A methionine on a helix, flanked by both greasy and charged side chains, marks the site explored here on the archaeal small ribosomal subunit protein uS9. The binder is a nanobody, numbered sequentially along its chain rather than by an antibody scheme. All structures and outcomes below come from a structural model: they are likely, but no measurement has verified them.

Target sequence: MSEMKIVVTSGKRKTATARAVIKPGKGRVRINSVPVEIHQPELARMKIMEPLIIAKELAEKVDIEVKTWGGGFMAQAEAARTAIARALLEFSGDEELRKAFLEYDRTLLVNDVRRKLPKIQGGRGARARRQTSYR

Starting nanobody: QVQLQESGGGLVQPGGSLRLSCAASGRTSRILYMSWFRQAPGKEREFVATAYLKLGKTFYADSVQGRFTVSRDNAKNTVYLQMNSLKPEDTAVYYCAIDYRDEDDDRTDYWGQGTQVTVSS

Predicted starting complex, target first:
């Protein structure tokens, strides 16, 4: 068998985390081992499918396995959709797809940084914050 | 801000039809999709249908698939729910809702006031 391209990405929303593994395939997408087409609840399934709808042609040529944990069902769905969108971009390198994602909804690609660390404010001049640098 | 106004509810006999409207006004450019939910007395609010404004896709709950159709009028920022073959089980207050994103990636759901649909013989 020829060498297979495999990409791993992540997504976060509030306290929910998702990790996606993408590889060449036949359009099979699973969330915690459940096919996305029957994922429940219906509203979560809808959100997870957004990047797959935008990237339909690519989505039909890959398999994506997603694991989610933490948070509630909708937060997990949003984390998963971000992980999937990132996986599709990194797997394909398609700049037109990136533009399509951003035109639709920037949060498809935006990292969830709010759960763990505060955003570094200004950065510059933070000397006082070490002992001093976060005064 | 966004305001949502439902209309079109009423009393119909089983087998009848109604068409609900949901008009959005205000800062509507940030709306990604518009959804219909319903709540019967003593029950939790449940998903009915969604129309994506840009993706051109629709989604339906299993209980209404084939009977209800959601459509949109982009010029009016309005989504419609055509309800055919109505059953007593469809009796509920129907709500329009949107997923509205803000600048800081926080999502805020906006809900209309609801419109009553009653299906009784």
């Amino acid at each position: 068998m020829s060498e297979m391209k495999i990409v791993v990405t992540s997504g976060k929303r509030k306290t929910a985390t998702a990790r996606a593994v993408i590889k060449p395939g036949k359009g099979r997408v699973r969330i915690n081992s459940v096919p996305v087409e029957i994922h429940q609840p219906e509203l979560a399934r809808m959100k997870i499918m957004e990047p797959l709808i935008i990237a339909k042609e690519l989505a039909e040529k890959v398999d994506i396995e997603v694991k989610t944990w933490g948070g509630g069902f909708m937060a997990q769905a949003e984390a998963a959709r971000t992980a999937i969108a990132r996986a599709l971009l990194e797997f394909s390198g398609d700049e037109e797809l990136r533009k399509a994602f951003l035109e639709y909804d920037r949060t498809l690609l935006v990292n969830d940084v709010r759960r763990k660390l505060p955003k570094i404010q200004g950065g510059r001049g933070a000397r006082a914050r070490r002992q001093t640098s976060y005064r | 801000q966004v305001q949502l106004q439902e209309s079109g509810g009423g009393l119909v006999q089983p087998g009848g039809s109604l068409r609900l409207s949901c008009a959005a006004s205000g800062r509507t450019s940030r709306i990604l999709y518009m959804s219909w939910f319903r709540q019967a007395p003593g029950k939790e609010r449940e998903f009915v249908a969604t129309a994506y404004l840009k993706l051109g896709k629709t989604f339906y709950a299993d209980s209404v698939q084939g009977r209800f159709t959601v459509s949109r009028d982009n010029a009016k920022n309005t989504v419609y729910l055509q309800m055919n073959s109505l059953k007593p089980e469809d009796t509920a207050v129907y709500y329009c809702a949107i997923d509205y994103r803000d600048e800081d990636d926080d999502r805020t759901d906006y809900w209309g006031q609801g419109t009553q649909v009653t299906v009784s013989s």

At the outset, the binder's Y33, Y52 and F59 gather around the target's M46, while CDR3 reaches charged residues nearby. Each design makes one substitution in the incumbent, the best design so far.

Problem: What does F to N at position 59, in CDR2, do to the starting design?

Solution: Predicted affinity falls sharply. The binder's F59 lies across the target's M46, M49 and I53, and with asparagine the model cannot place the nanobody reliably. A small polar amide is probably a poor cover for this hydrophobic stretch of helix. F59 stays.

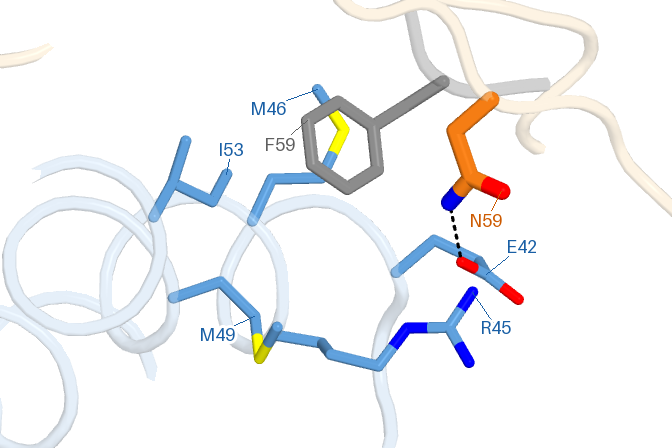
F to N at position 59, with the old side chain gray, the new one orange, and the target's E42, R45, M46, M49 and I53 blue. The close-ups each come from a single predicted structure, whose polar contacts are dashed; the discussion ignores those that don't recur across predictions.

Problem: How does R to N at position 101, in CDR3, compare?

Solution: The design is predicted to bind worse. The arginine forms a salt bridge with the target's D105, whereas the short, neutral asparagine finds no stable partner. The pose shifts, and the binder's Y52 loses its hydrogen bond to E50 and its contact with Y104. Reach and positive charge both seem useful here, and R101 remains.

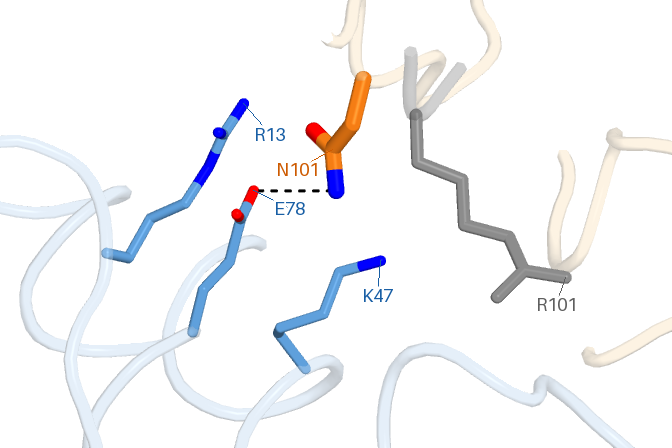
R to N at position 101 near the target's R13, K47 and E78, with the old binder overlaid on the new pose.

Problem: What follows from Y to F at position 33, in CDR1?

Solution: The modelled interface improves. The tyrosine rests against the target's M46 and K47; phenylalanine keeps these and adds L43. The nanobody resettles, bringing its W111 to L43 and its K54 to Y104, while its Y52 trades contact with Y104 and the E50 hydrogen bond for contact with I53. Dropping the hydroxyl plausibly lets the ring sit more comfortably among nonpolar atoms. This design becomes the incumbent.

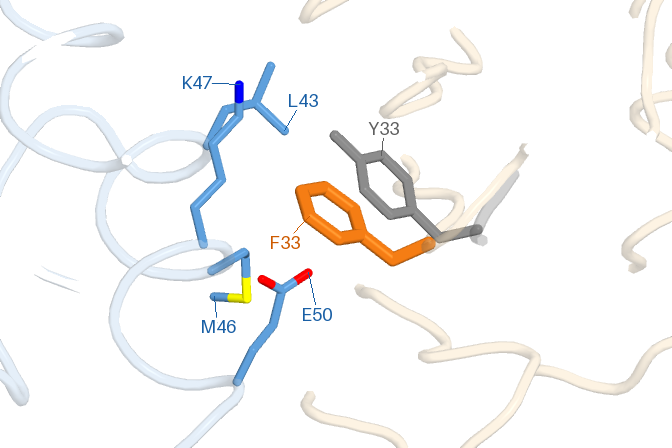
Y to F at position 33, with the target's L43, M46, K47 and E50.

Problem: What is the effect of S to W at position 35, in CDR1?

Solution: It is predicted to be strongly deleterious. The serine only grazes the target's L43, and tryptophan leaves the model without a convincing arrangement of the complex. There is probably too little room for so large a ring. The incumbent stands.

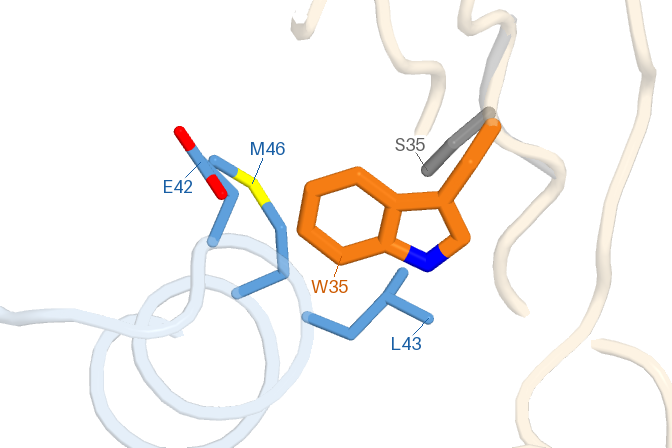
S to W at position 35 beside the target's E42, L43 and M46, with the variant overlaid on the earlier pose.

Problem: What about D to E at position 109, in CDR3?

Solution: Predicted affinity rises. The aspartate touches the target's L43, and glutamate keeps that contact, reaches M74 and forms a salt bridge with K47. The extra methylene appears to carry the same charge within range of the lysine. Although the binder's L32 loses touch with the target's D105, E109 joins F33 in the new incumbent.

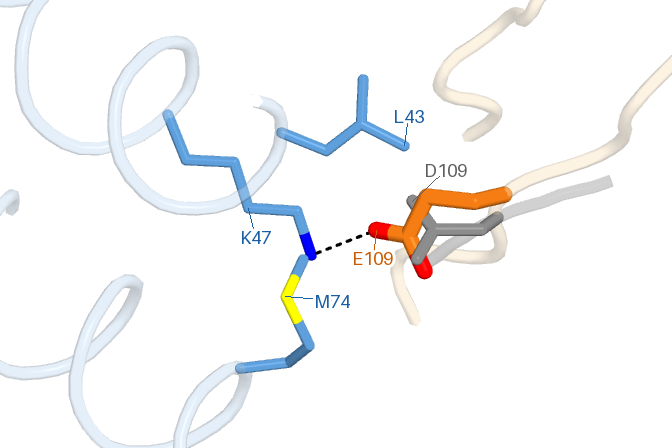
D to E at position 109, with the target's L43, K47 and M74.

Problem: How does S to N at position 35 fare?

Solution: The predicted effect is strongly negative. Asparagine, like serine, only brushes the target's L43 and M46. Elsewhere the binder's F33 loses L43, and its D99 moves against K47. These small changes do not explain so large a drop, though the results for asparagine and tryptophan together suggest a position that needs to stay small. S35 is kept.

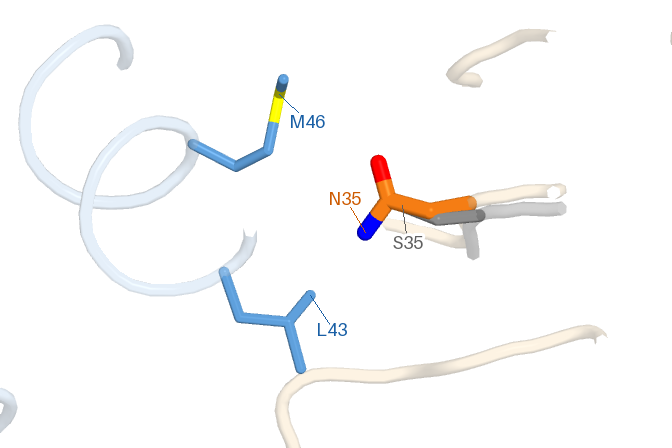
S to N at position 35, with the target's L43 and M46.

Problem: What happens with F to W at position 59?

Solution: The modelled interface deteriorates. In the incumbent the phenylalanine touches the target's I53, and tryptophan adds M49. However, the binder's R107 loses its salt bridges to the target's E50 and D105, and its R101 comes near the similarly charged K47. The larger ring may gain local contact at the expense of CDR3's placement. Phenylalanine stays.

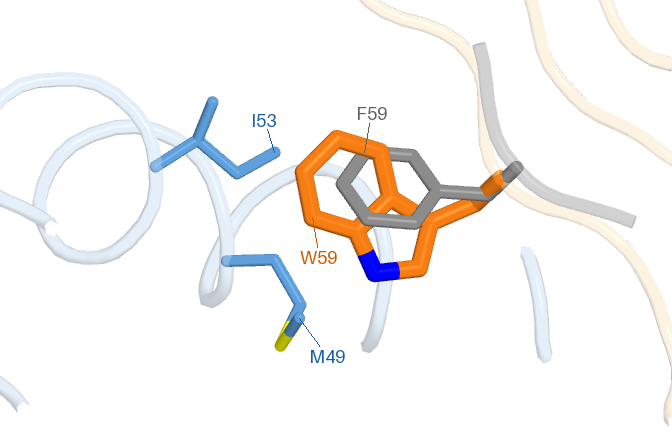
F to W at position 59, with the target's M49 and I53.

Problem: With E109 in place, what does F to Y at position 33 do?

Solution: The design is predicted to bind much worse. The ring keeps the target's M46 and K47 but loses L43, and the pose moves. The binder's D106 gives up a salt bridge to R13, while its R107 parts from K47 and E50. The comparison again suggests that a hydroxyl fits poorly here, and F33 is retained.

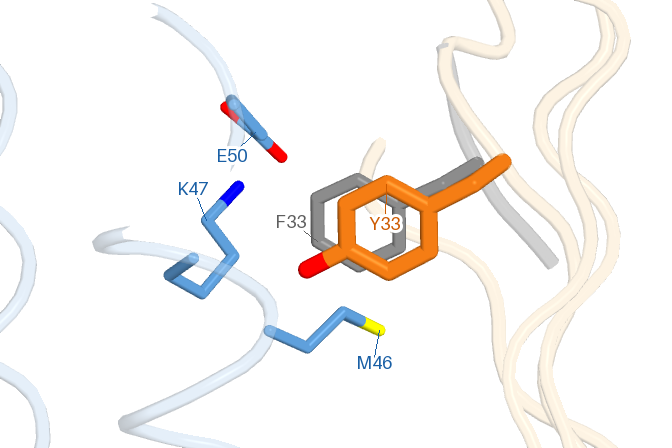
F to Y at position 33 beside the target's M46, K47 and E50, with the old binder overlaid on the new pose.

Problem: What comes of D to E at position 106, in CDR3?

Solution: The substitution is predicted to be neutral. The aspartate pairs with the target's R13 but also sits near the negative D112. Glutamate leaves both and just skims K14, and the binder's R101 loses a hydrogen bond to T107. Lost attraction and relieved repulsion may roughly cancel. The incumbent keeps D106.

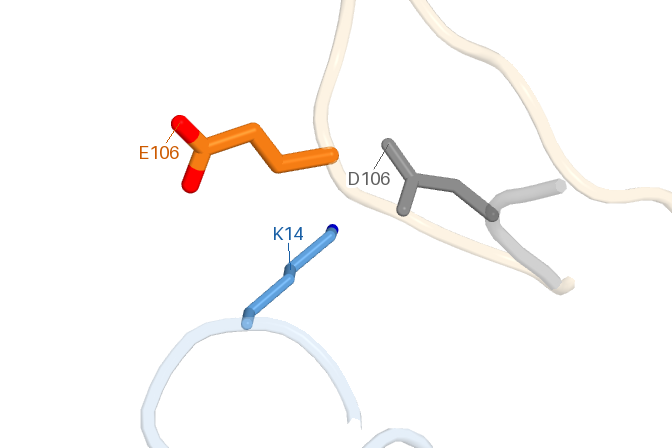
D to E at position 106 near the target's K14, with the old binder overlaid on the new pose.

Problem: How does the interface respond to Y to Q at position 52, in CDR2?

Solution: Predicted affinity drops steeply. The tyrosine donates a hydrogen bond to the backbone of the target's M46 and lies against M46, E50 and I53. With glutamine, no dependable binding mode emerges. An amide can form hydrogen bonds too, but it presumably lacks the ring's reach and broad surface. Y52 stays.

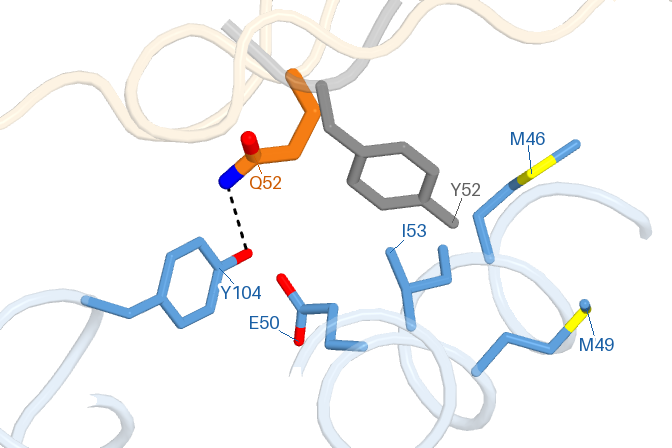
Y to Q at position 52, with the target's M46, M49, E50, I53 and Y104.

Problem: What does R to Y at position 107, in CDR3, bring?

Solution: The modelled interface deteriorates badly. The arginine runs alongside the target's K47 and E78 and forms salt bridges with E50 and D105. Tyrosine touches only M74, which the binder's E109 now loses. The acidic partners seem to outweigh the arginine's closeness to the positive K47 and R81, and R107 remains.

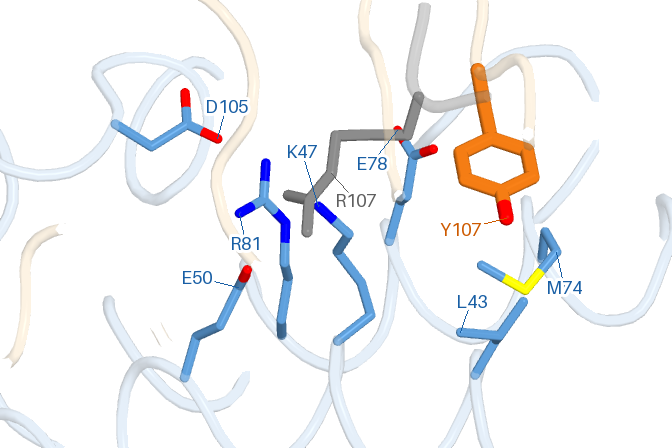
R to Y at position 107, with the target's L43, K47, E50, M74, E78, R81 and D105.

Problem: What is the result of L to S at position 55, in CDR2?

Solution: The predicted effect is large and negative. Leucine nestles against the target's I53, I54 and Y104, whereas serine makes only glancing contact with I53. Farther away, the binder's F37, E109 and W111 lose E42, M74 and L43, respectively. A small polar group probably leaves this hydrophobic patch uncovered. The incumbent is unchanged.

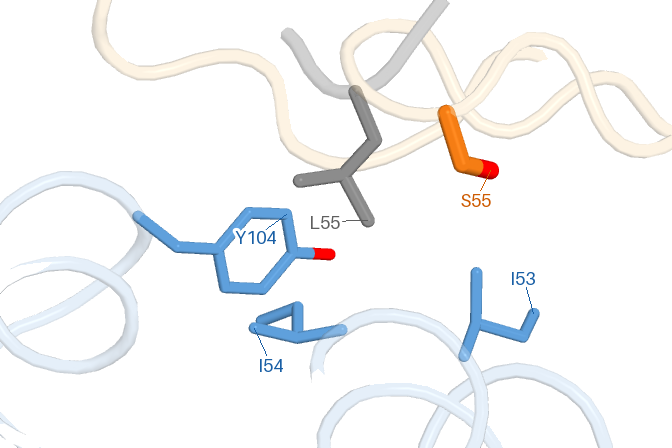
L to S at position 55, with the target's I53, I54 and Y104.

Problem: And L to V at position 55?

Solution: This design is predicted to bind better. Valine gives up the target's I53 but holds I54 and Y104. Around it, the binder's Y52 gains Y104, L32 gains D105 and F33 gains E50, while the contacts of F33 with L43, Y52 with M46 and K57 with I53 are lost. Unlike serine, valine stays hydrophobic, and its compact shape may let its neighbours settle differently. V55 enters the incumbent.

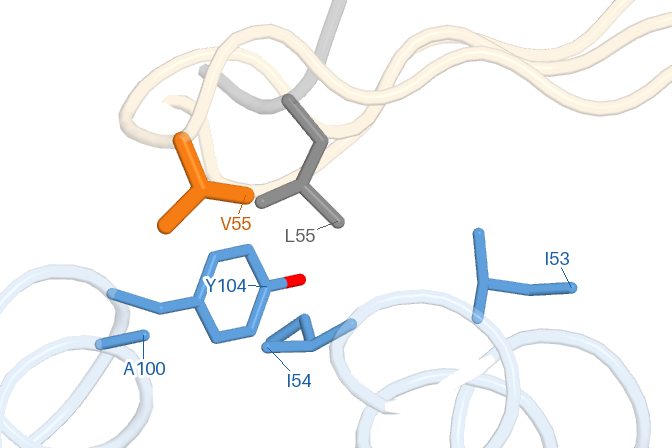
L to V at position 55, with the target's I53, I54, A100 and Y104.

Problem: What does K to P at position 54, in CDR2, change?

Solution: Predicted affinity falls a long way. The lysine leans on the target's Y104, and with proline the model finds no trustworthy placement. Proline removes the long side chain and restricts the backbone, so it may distort the loop that carries the binder's Y52 and V55. K54 is kept.

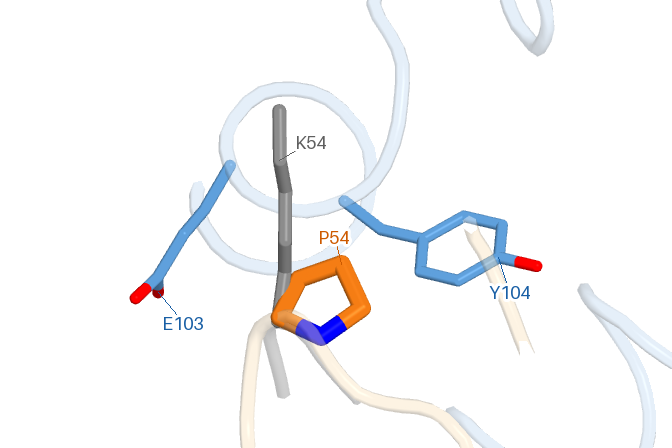
K to P at position 54 beside the target's E103 and Y104, with the variant overlaid on the earlier pose.

Problem: How does F to L at position 33 turn out?

Solution: It is predicted to be highly deleterious. Phenylalanine spans the target's M46, K47 and E50, while leucine misses K47. The binder's E109 also stops lying against that lysine, and its A97 loses L43. Taken with the tyrosine results, this suggests that the position needs a flat ring as well as nonpolar character. F33 stays.

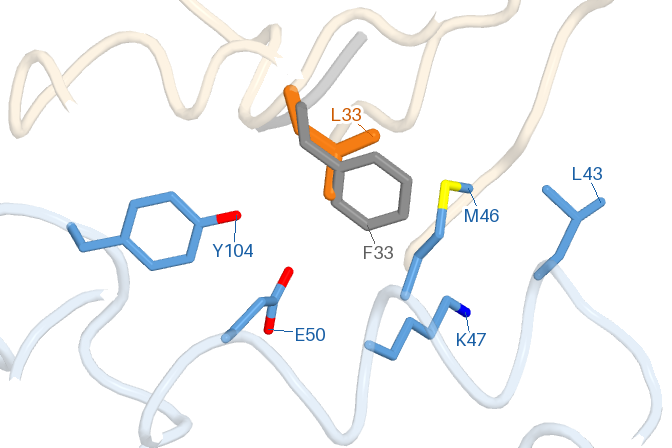
F to L at position 33, with the target's L43, M46, K47, E50 and Y104.

Problem: What about R to W at position 101?

Solution: The design is predicted to bind far worse. Despite the nearby positive charge of the target's R81, the arginine now bridges to the target's D105 and D112 and hydrogen-bonds to T107. With tryptophan, the nanobody's placement becomes uncertain. Like asparagine, it lacks the charge that probably suits this acidic pair, and R101 remains.

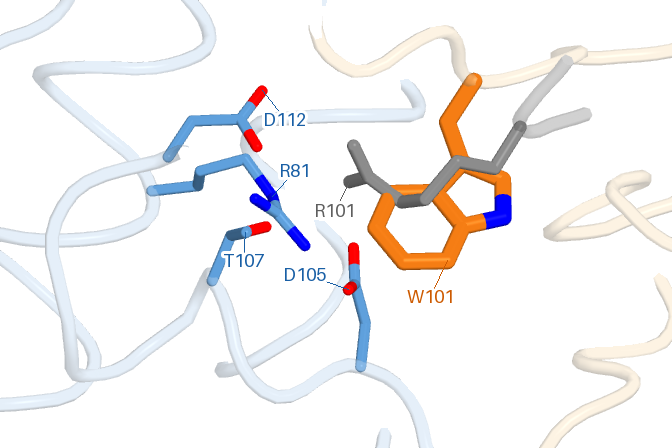
R to W at position 101 beside the target's R81, D105, T107 and D112, with the variant overlaid on the earlier pose.

The best design overall carries Y to F at position 33, L to V at position 55 and D to E at position 109. It is predicted to bind far better than the starting nanobody, and its interface is modelled with confidence.

Final nanobody: QVQLQESGGGLVQPGGSLRLSCAASGRTSRILFMSWFRQAPGKEREFVATAYLKVGKTFYADSVQGRFTVSRDNAKNTVYLQMNSLKPEDTAVYYCAIDYRDEDDDRTEYWGQGTQVTVSS

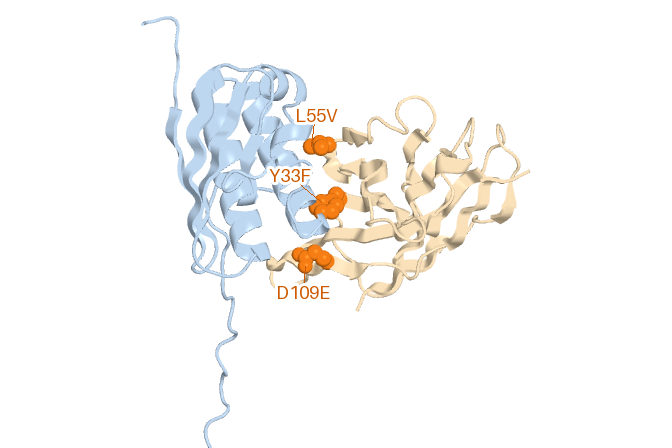
The final complex, with the target pale blue, the binder pale orange and the side chains that differ from the start as orange spheres.

Against this target, the predictions favor aromatic cover for the helical face running from M46 to I53. On the binder, that means phenylalanine at position 33 over M46, K47 and E50, tyrosine at 52 with its hydrogen bond to the M46 backbone, and phenylalanine at 59 over M49 and I53. A compact hydrophobic residue at 55, valine being the best tried, suits the target's I54 and Y104, with the binder's K54 alongside. The framework's F37, F47 and W111 also cover the target's E42, L43 and M46, though their importance is untested.

Beside this core, the predictions favor long, complementary charges in CDR3: arginine at 101 for the target's D105 and D112, arginine at 107 for its E50 and D105, and glutamate at 109 for its K47. Position 106 accepts either acid. They disfavor enlarging the binder's S35, using tyrosine or leucine at 33, putting polar replacements of the kinds tried at 52, 55 or 59, tryptophan at 59, proline at 54, and exchanging either arginine for an uncharged side chain.